# Fitting a minibinder to a Chromatiaceae calcium-binding protein

The surface covered by the binder was an acidic stretch of helices and loops on a calcium-binding protein from Chromatiaceae, where aspartates and glutamates flanked a patch of small, uncharged residues.

Target sequence: MPKHQIDEEREERIETEVLVDTYNDEEAVAGWSCYLGEKLSFPFQARCIKESQRSPLKLGETVQVLGMINDDECLTDMAVEVAWAGRTCGVPLSHLQGIDVDEQTAEAIADWQYWLASGNRL

Starting minibinder, 68 residues: SRKKELIKRIIKLIEKTKNEELREAMLKYFERELKKNSSLLSLYIIIYKFRKYTRNPKYREKFIKKVR

In silico complex, binder last:
């Protein structure tokens, strides 16, 4: 049951574009927030692929992702604001799969998922 | 507090920046972001951006244009 498979190109991208000049976990979180905020083409549609007790989304549900959430309560996970049920809510980006997103958006989401799968948590 | 410490670091980064155009862009960006949100994460993002754009000339011009 492998949790992580090395992808050298993705490793290089993360090291040079996300984590460059970061010296602690808080700065690494900031690096990810900045990278994802710049690379993701908001708004985009996504499908829920993981449920949680703090999110109203059900598996398979389609939502529109509106932007990054930069709240202190989200320092440990990258959260996004989604349009849901006529209002908005925050959900972890890792619980979403993009639908027909551009290549830049898809790559950045995959970079984040790869980082999480490597056991890296903040 | 940690927020006060981060704000002091940001101000110091701005004051130490010799390039006047870059320094003005950094100040404008900082003021705008403080009006929106002064969470710990948002302050770390400012530090990250300022460090990245002051240390790497290829990102500097893009940042200045975006802030205007």
């Amino acid at each position: 049951m492998p949790k992580h498979q090395i992808d050298e190109e993705r490793e290089e991208r993360i090291e040079t574009e996300v984590l460059v000049d970061t010296y602690n976990d808080e700065e690494a979180v900031a690096g990810w927030s900045c990278y994802l905020g710049e690379k993701l083409s908001f708004p985009f549609q996504a499908r829920c692929i993981k449920e949680s007790q703090r999110s109203p989304l059900k598996l398979g549900e389609t939502v529109q992702v509106l932007g990054m959430i930069n709240d202190d309560e989200c320092l440990t996970d990258m959260a996004v604001e989604v349009a849901w049920a006529g209002r908005t809510c925050g959900v972890p980006l890792s619980h979403l799969q993009g639908i027909d997103v551009d290549e830049q958006t898809a790559e950045a989401i995959a970079d984040w998922q790869y980082w999480l799968a490597s056991g890296n948590r903040l | 507090s940690r927020k006060k410490e981060l704000i002091k670091r940001i101000i110091k980064l701005i004051e130490k920046t010799k390039n006047e155009e870059l320094r003005e862009a950094m100040l404008k960006y900082f003021e705008r972001e403080l009006k929106k949100n002064s969470s710990l994460l948002s302050l770390y993002i400012i530090i990250y951006k300022f460090r990245k754009y002051t240390r790497n000339p290829k990102y500097r011009e893009k940042f200045i244009k975006k802030v205007r």

The binder's third helix lay across target Ala30, Gly31, Ser33 and Cys34. It reached the target loop carrying Asn70 and Asp72 at one end and the loop carrying Asp21 and Tyr23 at the other. Each mutant was made from the running best, initially the starting design, and all substitutions were in the binder. The structures and outcomes described here were predicted by computation, and none was tested in the laboratory.

## 1. I45Y + R51M + R55F

Binder Ile45 rested on target Ala30, Ser33 and Asn70, while Arg51 and Arg55 formed salt bridges with target Glu27 and Asp21, respectively. Predicted binding was greatly reduced, and the mutant could not be placed reliably. Losing both positive charges probably hurt, although tyrosine's bulk may also have contributed.

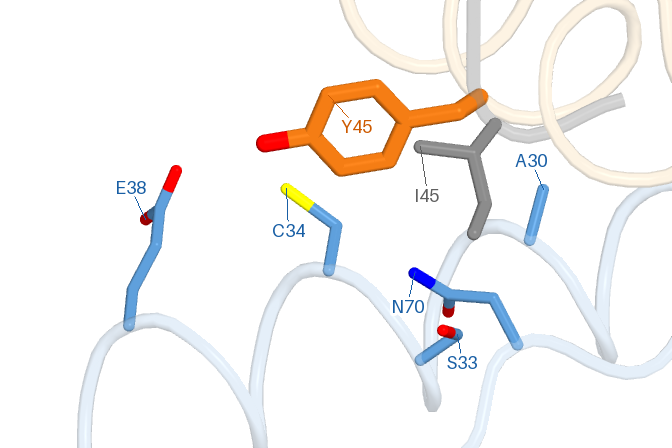
I45Y near target Ala30, Ser33 and Cys34, with the old side chain gray, the new one orange and target residues blue. Throughout, dashed lines are the polar contacts of just the one model drawn; some don't hold up in repeat predictions, and the text doesn't count them.

## 2. K3R + S39T + L40A

Binder Lys3 grazed target Asp72, Ser39 hydrogen-bonded to the target's Asn70 backbone, and Leu40 met target Asp72 through both backbone and side chain. The mutant was a poorer predicted binder. Its position was uncertain, leaving no contacts to explain the decline.

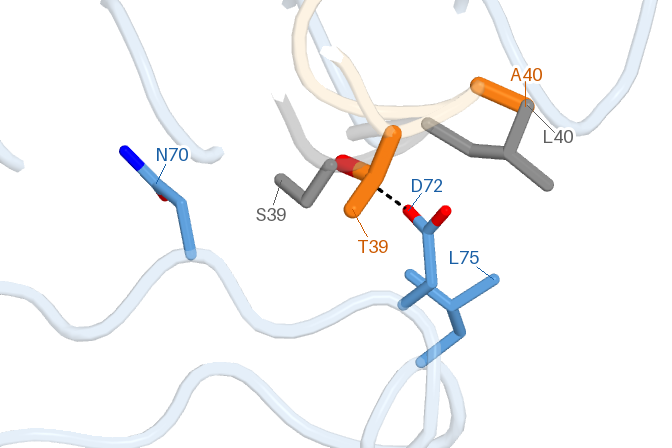
S39T and L40A beside target Asn70, Asp72 and Leu75.

## 3. I45V + Y48W + R51K

Binder Ile45 and Tyr48 covered the central patch, with the tyrosine hydrogen-bonded to the backbone of target Glu17 and Val18. Binder Arg51 paired with target Glu27. Predicted binding was reduced, and no dependable arrangement emerged. Tryptophan's lack of a hydroxyl was one possible cause, lysine's shorter reach another.

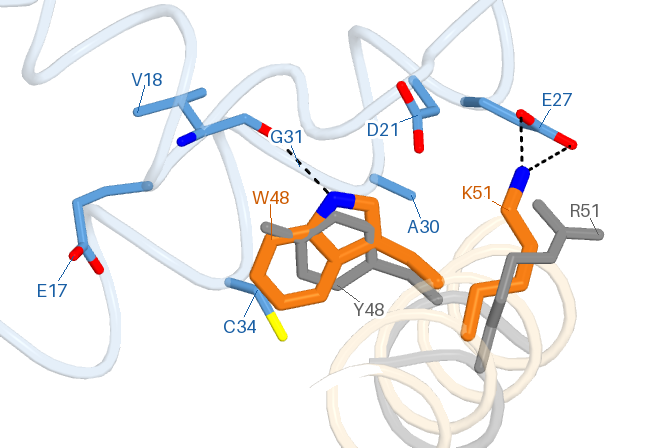
Y48W and R51K with target Glu17, Val18, Asp21 and Glu27.

## 4. S39N + I45R + K52R

Binder Ser39 and Ile45 both contacted target Asn70, while Lys52 only brushed target Glu17. Predicted binding improved, and this mutant became the running best.

Binder Arg45 lay along target Ala30, Ser33 and Cys34 and hydrogen-bonded to the serine's side chain and backbone. Binder Asn39 kept the bond to target Asn70 and added packing on target Asp72, although binder Asn37 lost its hydrogen bond. Arginine's hydrocarbon stem and polar tip plausibly suited the partly polar patch, but its contribution was not isolated.

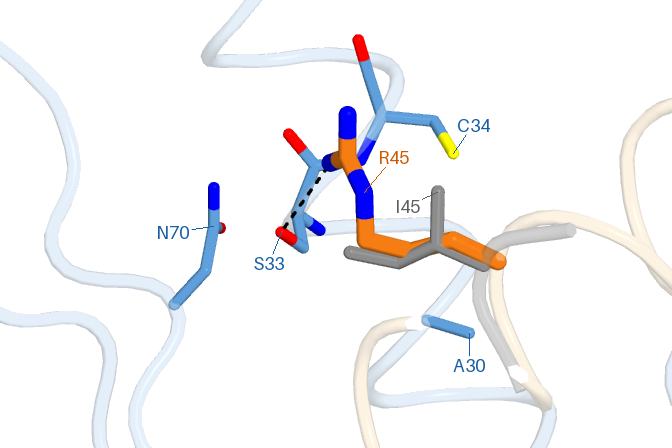
I45R against target Ala30, Ser33, Cys34 and Asn70.

## 5. Y48F + R55Q

Binder Tyr48 bonded to the backbone of target Glu17 and Val18, and Arg55 engaged target Asp21 and Tyr23. This was a much poorer predicted binder. The phenylalanine still covered target Thr22, Gly31 and Cys34 but had no hydroxyl for the backbone, and the glutamine scarcely reached target Asp21. Ring packing apparently could not make up for the lost polar contacts.

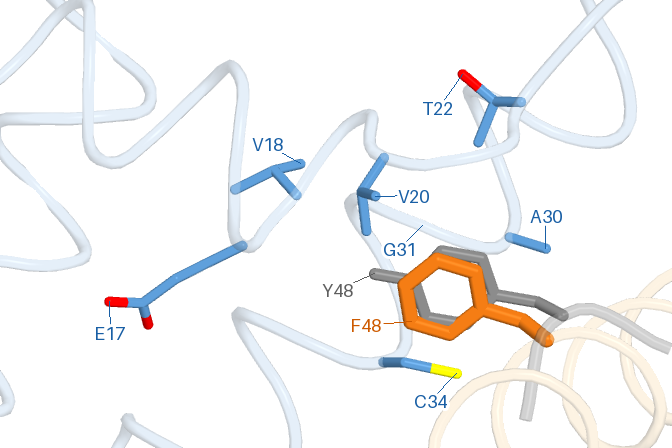
Y48F among target Glu17, Val18, Thr22 and Cys34.

## 6. R45Y + K49M + R51K

Binder Arg45 bonded to target Ser33, Lys49 leaned on target Cys34, and Arg51 paired with target Glu27. Predicted binding was sharply reduced, with no reliable placement. The mutant had shed positive charge opposite an acidic surface, and a rigid ring may have fitted badly at position 45.

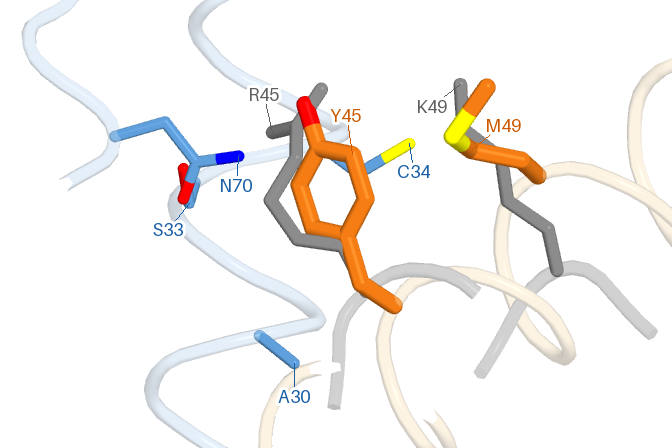
R45Y and K49M near target Ala30, Ser33 and Cys34.

## 7. R9A + L41Y + Y44F

Binder Arg9 formed a salt bridge with target Glu27, Leu41 sat against target Ala30, Asn70 and Leu75, and Tyr44 lay on target Glu26 and Glu27. Predicted binding was essentially unchanged, so the running best was retained.

Binder Phe44 preserved the ring's packing, and Tyr41 contacted target Glu26, Val29, Asp72 and Leu75. A new salt bridge from binder Arg2 to target Glu26 may have helped offset the loss of the Arg9 bridge and of binder Arg45's hydrogen bonds.

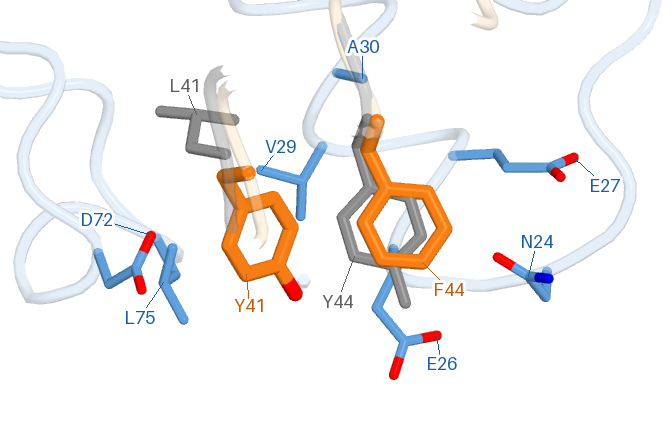
L41Y and Y44F with target Glu26, Glu27, Val29 and Leu75.

## 8. Y44F + R45W

Binder Tyr44 covered target Glu26 and Glu27, while Arg45 bonded to target Ser33. The pair of substitutions gave a far poorer predicted binder of uncertain orientation. Because Y44F had been tolerated in mutant 7, the bulky tryptophan was the likelier cause.

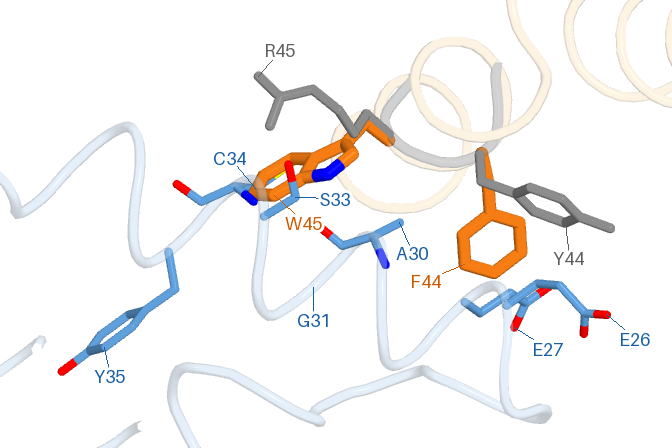
R45W and Y44F, overlaid on the earlier design's pose, near target Glu27, Ser33 and Cys34.

## 9. L41Y + R55Y

Binder Leu41 nestled against target Ala30, Asn70 and Leu75, and Arg55 held target Asp21 and Tyr23. Predicted binding was greatly reduced, and the complex was poorly defined. Mutant 7 had accommodated L41Y, which pointed to position 55, where tyrosine could not supply a salt bridge.

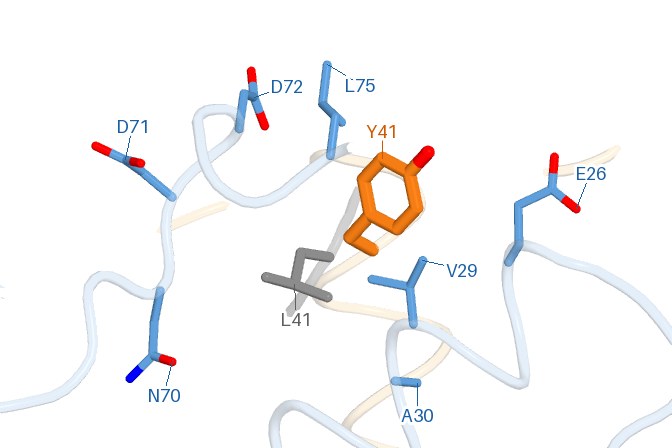
L41Y among target Val29, Ala30, Asn70 and Leu75.

## 10. L40I + R52D + R55K

The backbone of binder Leu40 bonded to target Asp72, Arg52 skimmed target Glu17 and Glu38, and Arg55 paired with target Asp21. A large reduction in predicted binding followed, without a trustworthy structure. The new aspartate may have been repelled by the glutamates, and lysine may have lacked arginine's hydrogen-bonding reach.

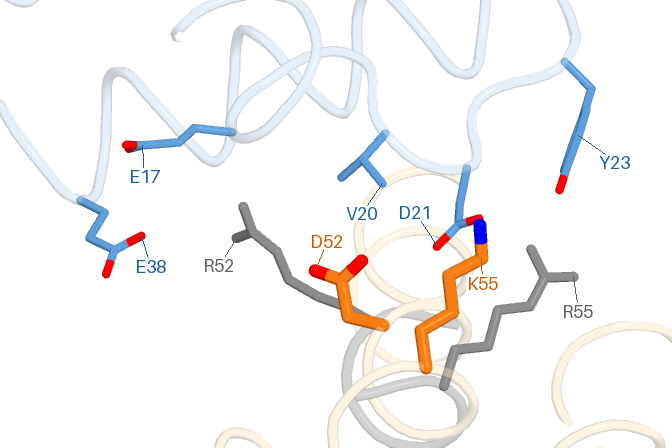
R55K and R52D, overlaid on the earlier design's pose, near target Glu17, Asp21 and Glu38.

## 11. S38G + L40K + R45K

Binder Ser38 had no lasting target contact, whereas Leu40 and Arg45 bonded to target Asp72 and Ser33, respectively. The mutant was a much poorer predicted binder and could not be positioned with confidence. Glycine might have loosened the loop before the third helix, but the three effects could not be separated.

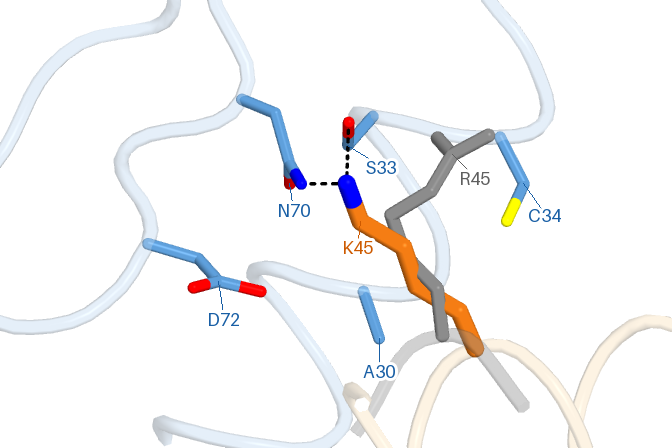
R45K near target Ser33, Cys34, Asn70 and Asp72.

## 12. N39Q + R45K

Binder Asn39 bonded to the backbone of target Asn70, and Arg45 to target Ser33. Predicted binding stayed about the same, and the substitutions were not kept. The glutamine bonded to the target's Asp72 backbone, while the lysine covered the central patch and bonded to target Ser33 and Asn70. Either long, flexible cation thus seemed acceptable at position 45, making R45K an unlikely sole cause of mutant 11's decline.

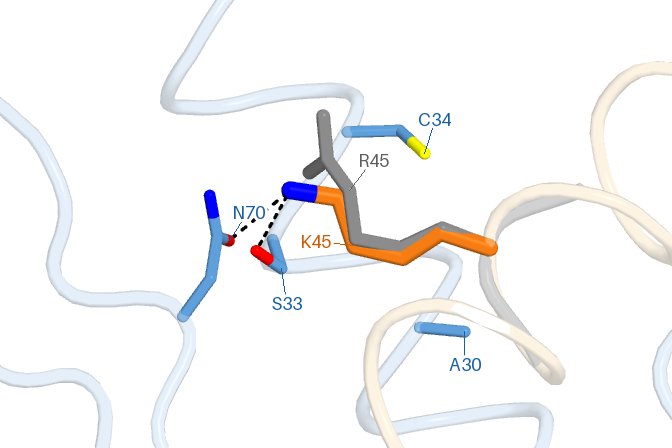
R45K against target Ala30, Ser33, Cys34 and Asn70.

## 13. N37L + N39R + R55D

Binder Asn37 lightly touched target Asn70, Asn39 bonded to that residue's backbone, and Arg55 paired with target Asp21. Predicted binding was strongly reduced, with no credible placement. Reversing the charge at position 55 probably turned attraction into repulsion, though the loop substitutions may have added to the cost.

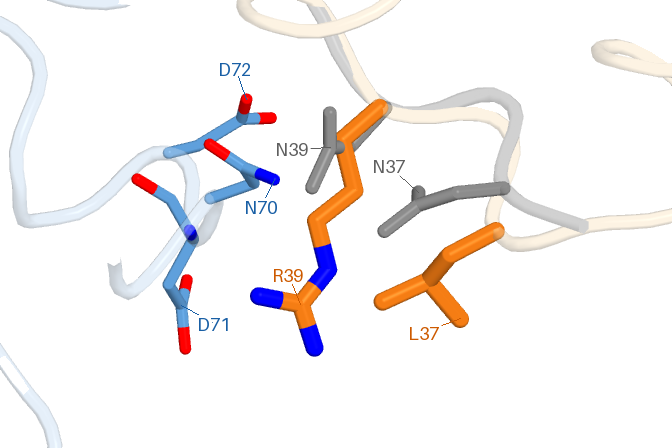
N39R and N37L, overlaid on the earlier design's pose, beside target Asn70, Asp71 and Asp72.

## 14. R9K + Y48H + R51K

Binder Arg9 and Arg51 shared target Glu27, and Tyr48 bonded to the backbone of target Glu17 and Val18. The result was a poorer predicted binder. Binder Lys9 kept its salt bridge but Lys51 did not, and His48 bonded to target Val18 while missing Glu17. The smaller side chains at 48 and 51 seemed unable to span the same distances.

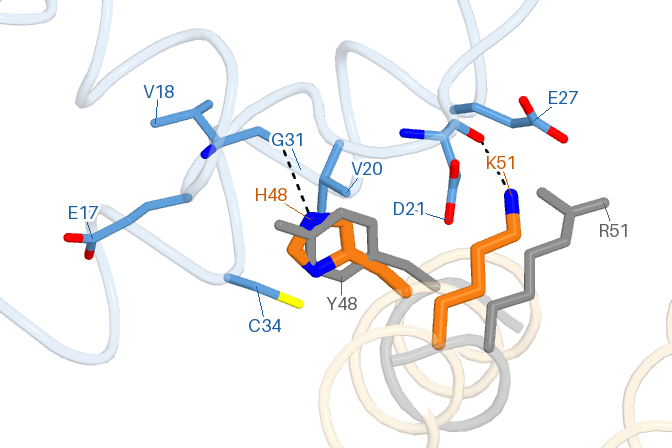
Y48H and R51K with target Glu17, Val18, Asp21 and Glu27.

## 15. K49Q + R55A

Binder Lys49 rested on target Cys34, while Arg55 gripped target Asp21 and Tyr23. Predicted binding was greatly reduced. The glutamine maintained the cysteine contact, but the alanine made no steady contact, again suggesting that Arg55 was an anchor.

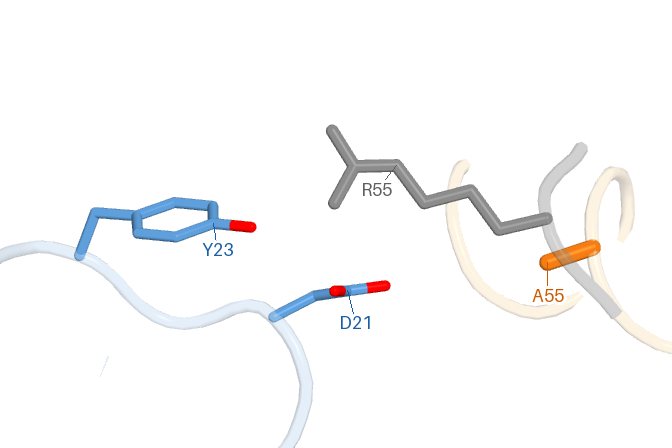
R55A opposite target Asp21 and Tyr23.

## 16. L40K + L41G + R55H

Binder Leu40 and Leu41 made backbone hydrogen bonds to target Asp72, and Arg55 formed its salt bridge with target Asp21. This combination was a far poorer predicted binder. The backbone bonds survived, but glycine lost the leucine's packing, and histidine offered target Asp21 only a hydrogen bond. Binder Arg45 also lost its bonds to target Ser33, so several losses probably added up.

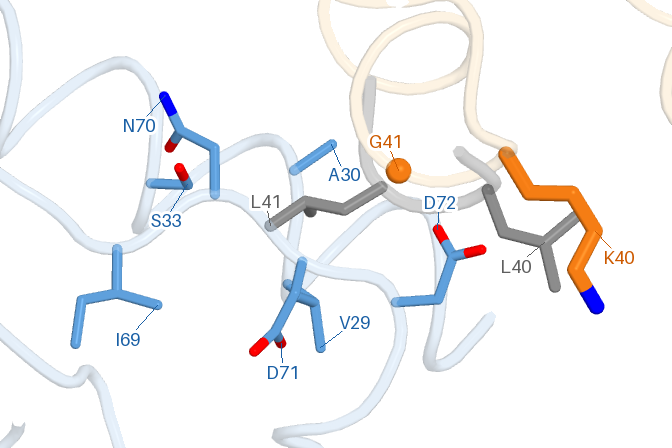
L41G and L40K near target Ala30, Asn70 and Asp72.

## 17. N39K + R55H

Binder Asn39 contacted target Asn70 and Asp72, and Arg55 contacted target Asp21 and Tyr23. Predicted binding was again sharply reduced, and the geometry was unresolved. Histidine, short and mostly neutral, was shared with mutant 16 and was the stronger suspect.

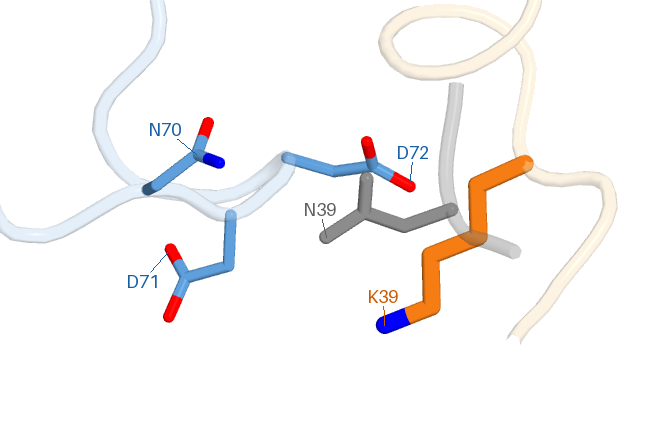
N39K beside target Asn70, Asp71 and Asp72.

## 18. N37K + Y53A

Binder Asn37 only grazed target Asn70, and binder Tyr53 had no persistent target contact. Predicted binding was greatly improved, making this mutant the running best.

Neither new residue touched the target steadily, so their own contacts did not explain the gain. Elsewhere, binder Lys49 gained a salt bridge and Tyr59 a hydrogen bond to target Glu38, and binder Arg52 settled against target Val20. Removing the bulky Tyr53 may have let the third and fourth helices adjust, while Lys37 added charge complementary to the target.

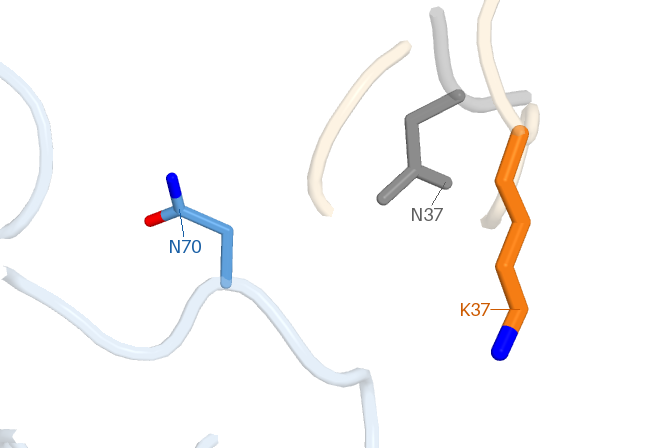
N37K near target Asn70.

## 19. K12R + K49L + K62R

Binder Lys12 and Lys62 lacked stable target contacts, whereas Lys49 lay on target Cys34 and paired with target Glu38. Predicted binding was reduced. Leucine kept the packing but lost the salt bridge, and a new bridge from binder Lys66 to target Glu38 apparently did not compensate.

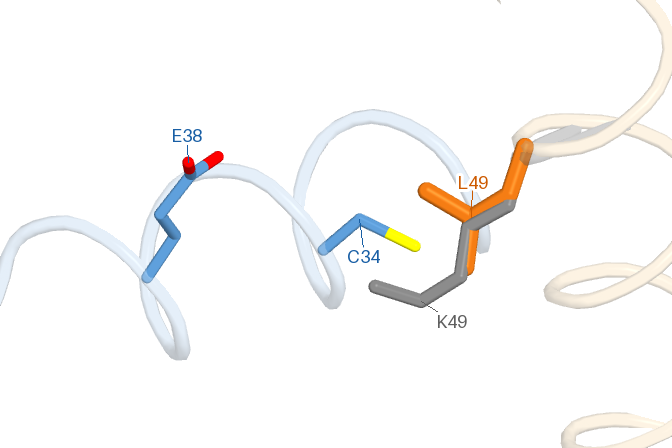
K49L with target Cys34 and Glu38.

## What the predictions favored

Mutant 18 was the best overall. Carrying N37K + S39N + I45R + K52R + Y53A, it was a far better predicted binder than the starting design, with a confidently modelled interface.

Final sequence: SRKKELIKRIIKLIEKTKNEELREAMLKYFERELKKKSNLLSLYRIIYKFRRATRNPKYREKFIKKVR

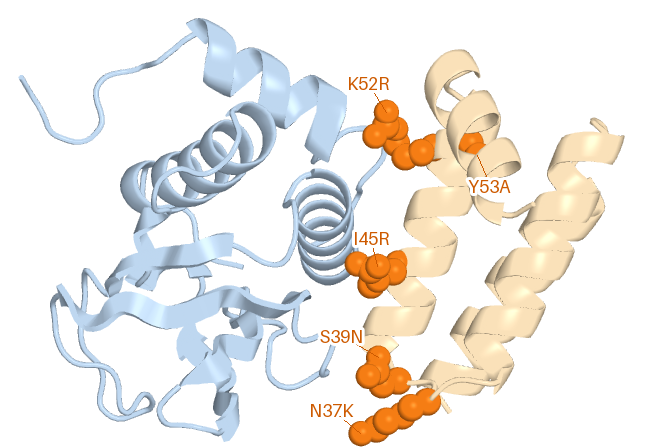
The final complex, with the target pale blue, the binder pale orange and side chains that differ from the start as orange spheres.

The predictions favored a helix whose long, positive side chains both packed and made polar contacts: binder Arg55 at target Asp21 and Tyr23, Arg51 at target Glu27, Lys49 at target Cys34 and Glu38, and arginine or lysine at position 45 over target Ser33. Binder Tyr48 supplied a ring for the central patch and a hydroxyl for the target backbone. Binder position 41 suited a sizeable hydrophobic side chain and position 44 an aromatic ring, while the backbone at 40 and 41 held target Asp72.

The predictions disfavored aromatic residues at binder position 45, aspartates facing the acidic surface, and replacements for Tyr48 or Arg51. Every mutant lacking Arg55 was a much poorer predicted binder, although this pattern, like the others, was inferred from combined substitutions. Positions outside the contact surface also deserved attention, since the largest predicted gain came from Lys37 and Ala53 together.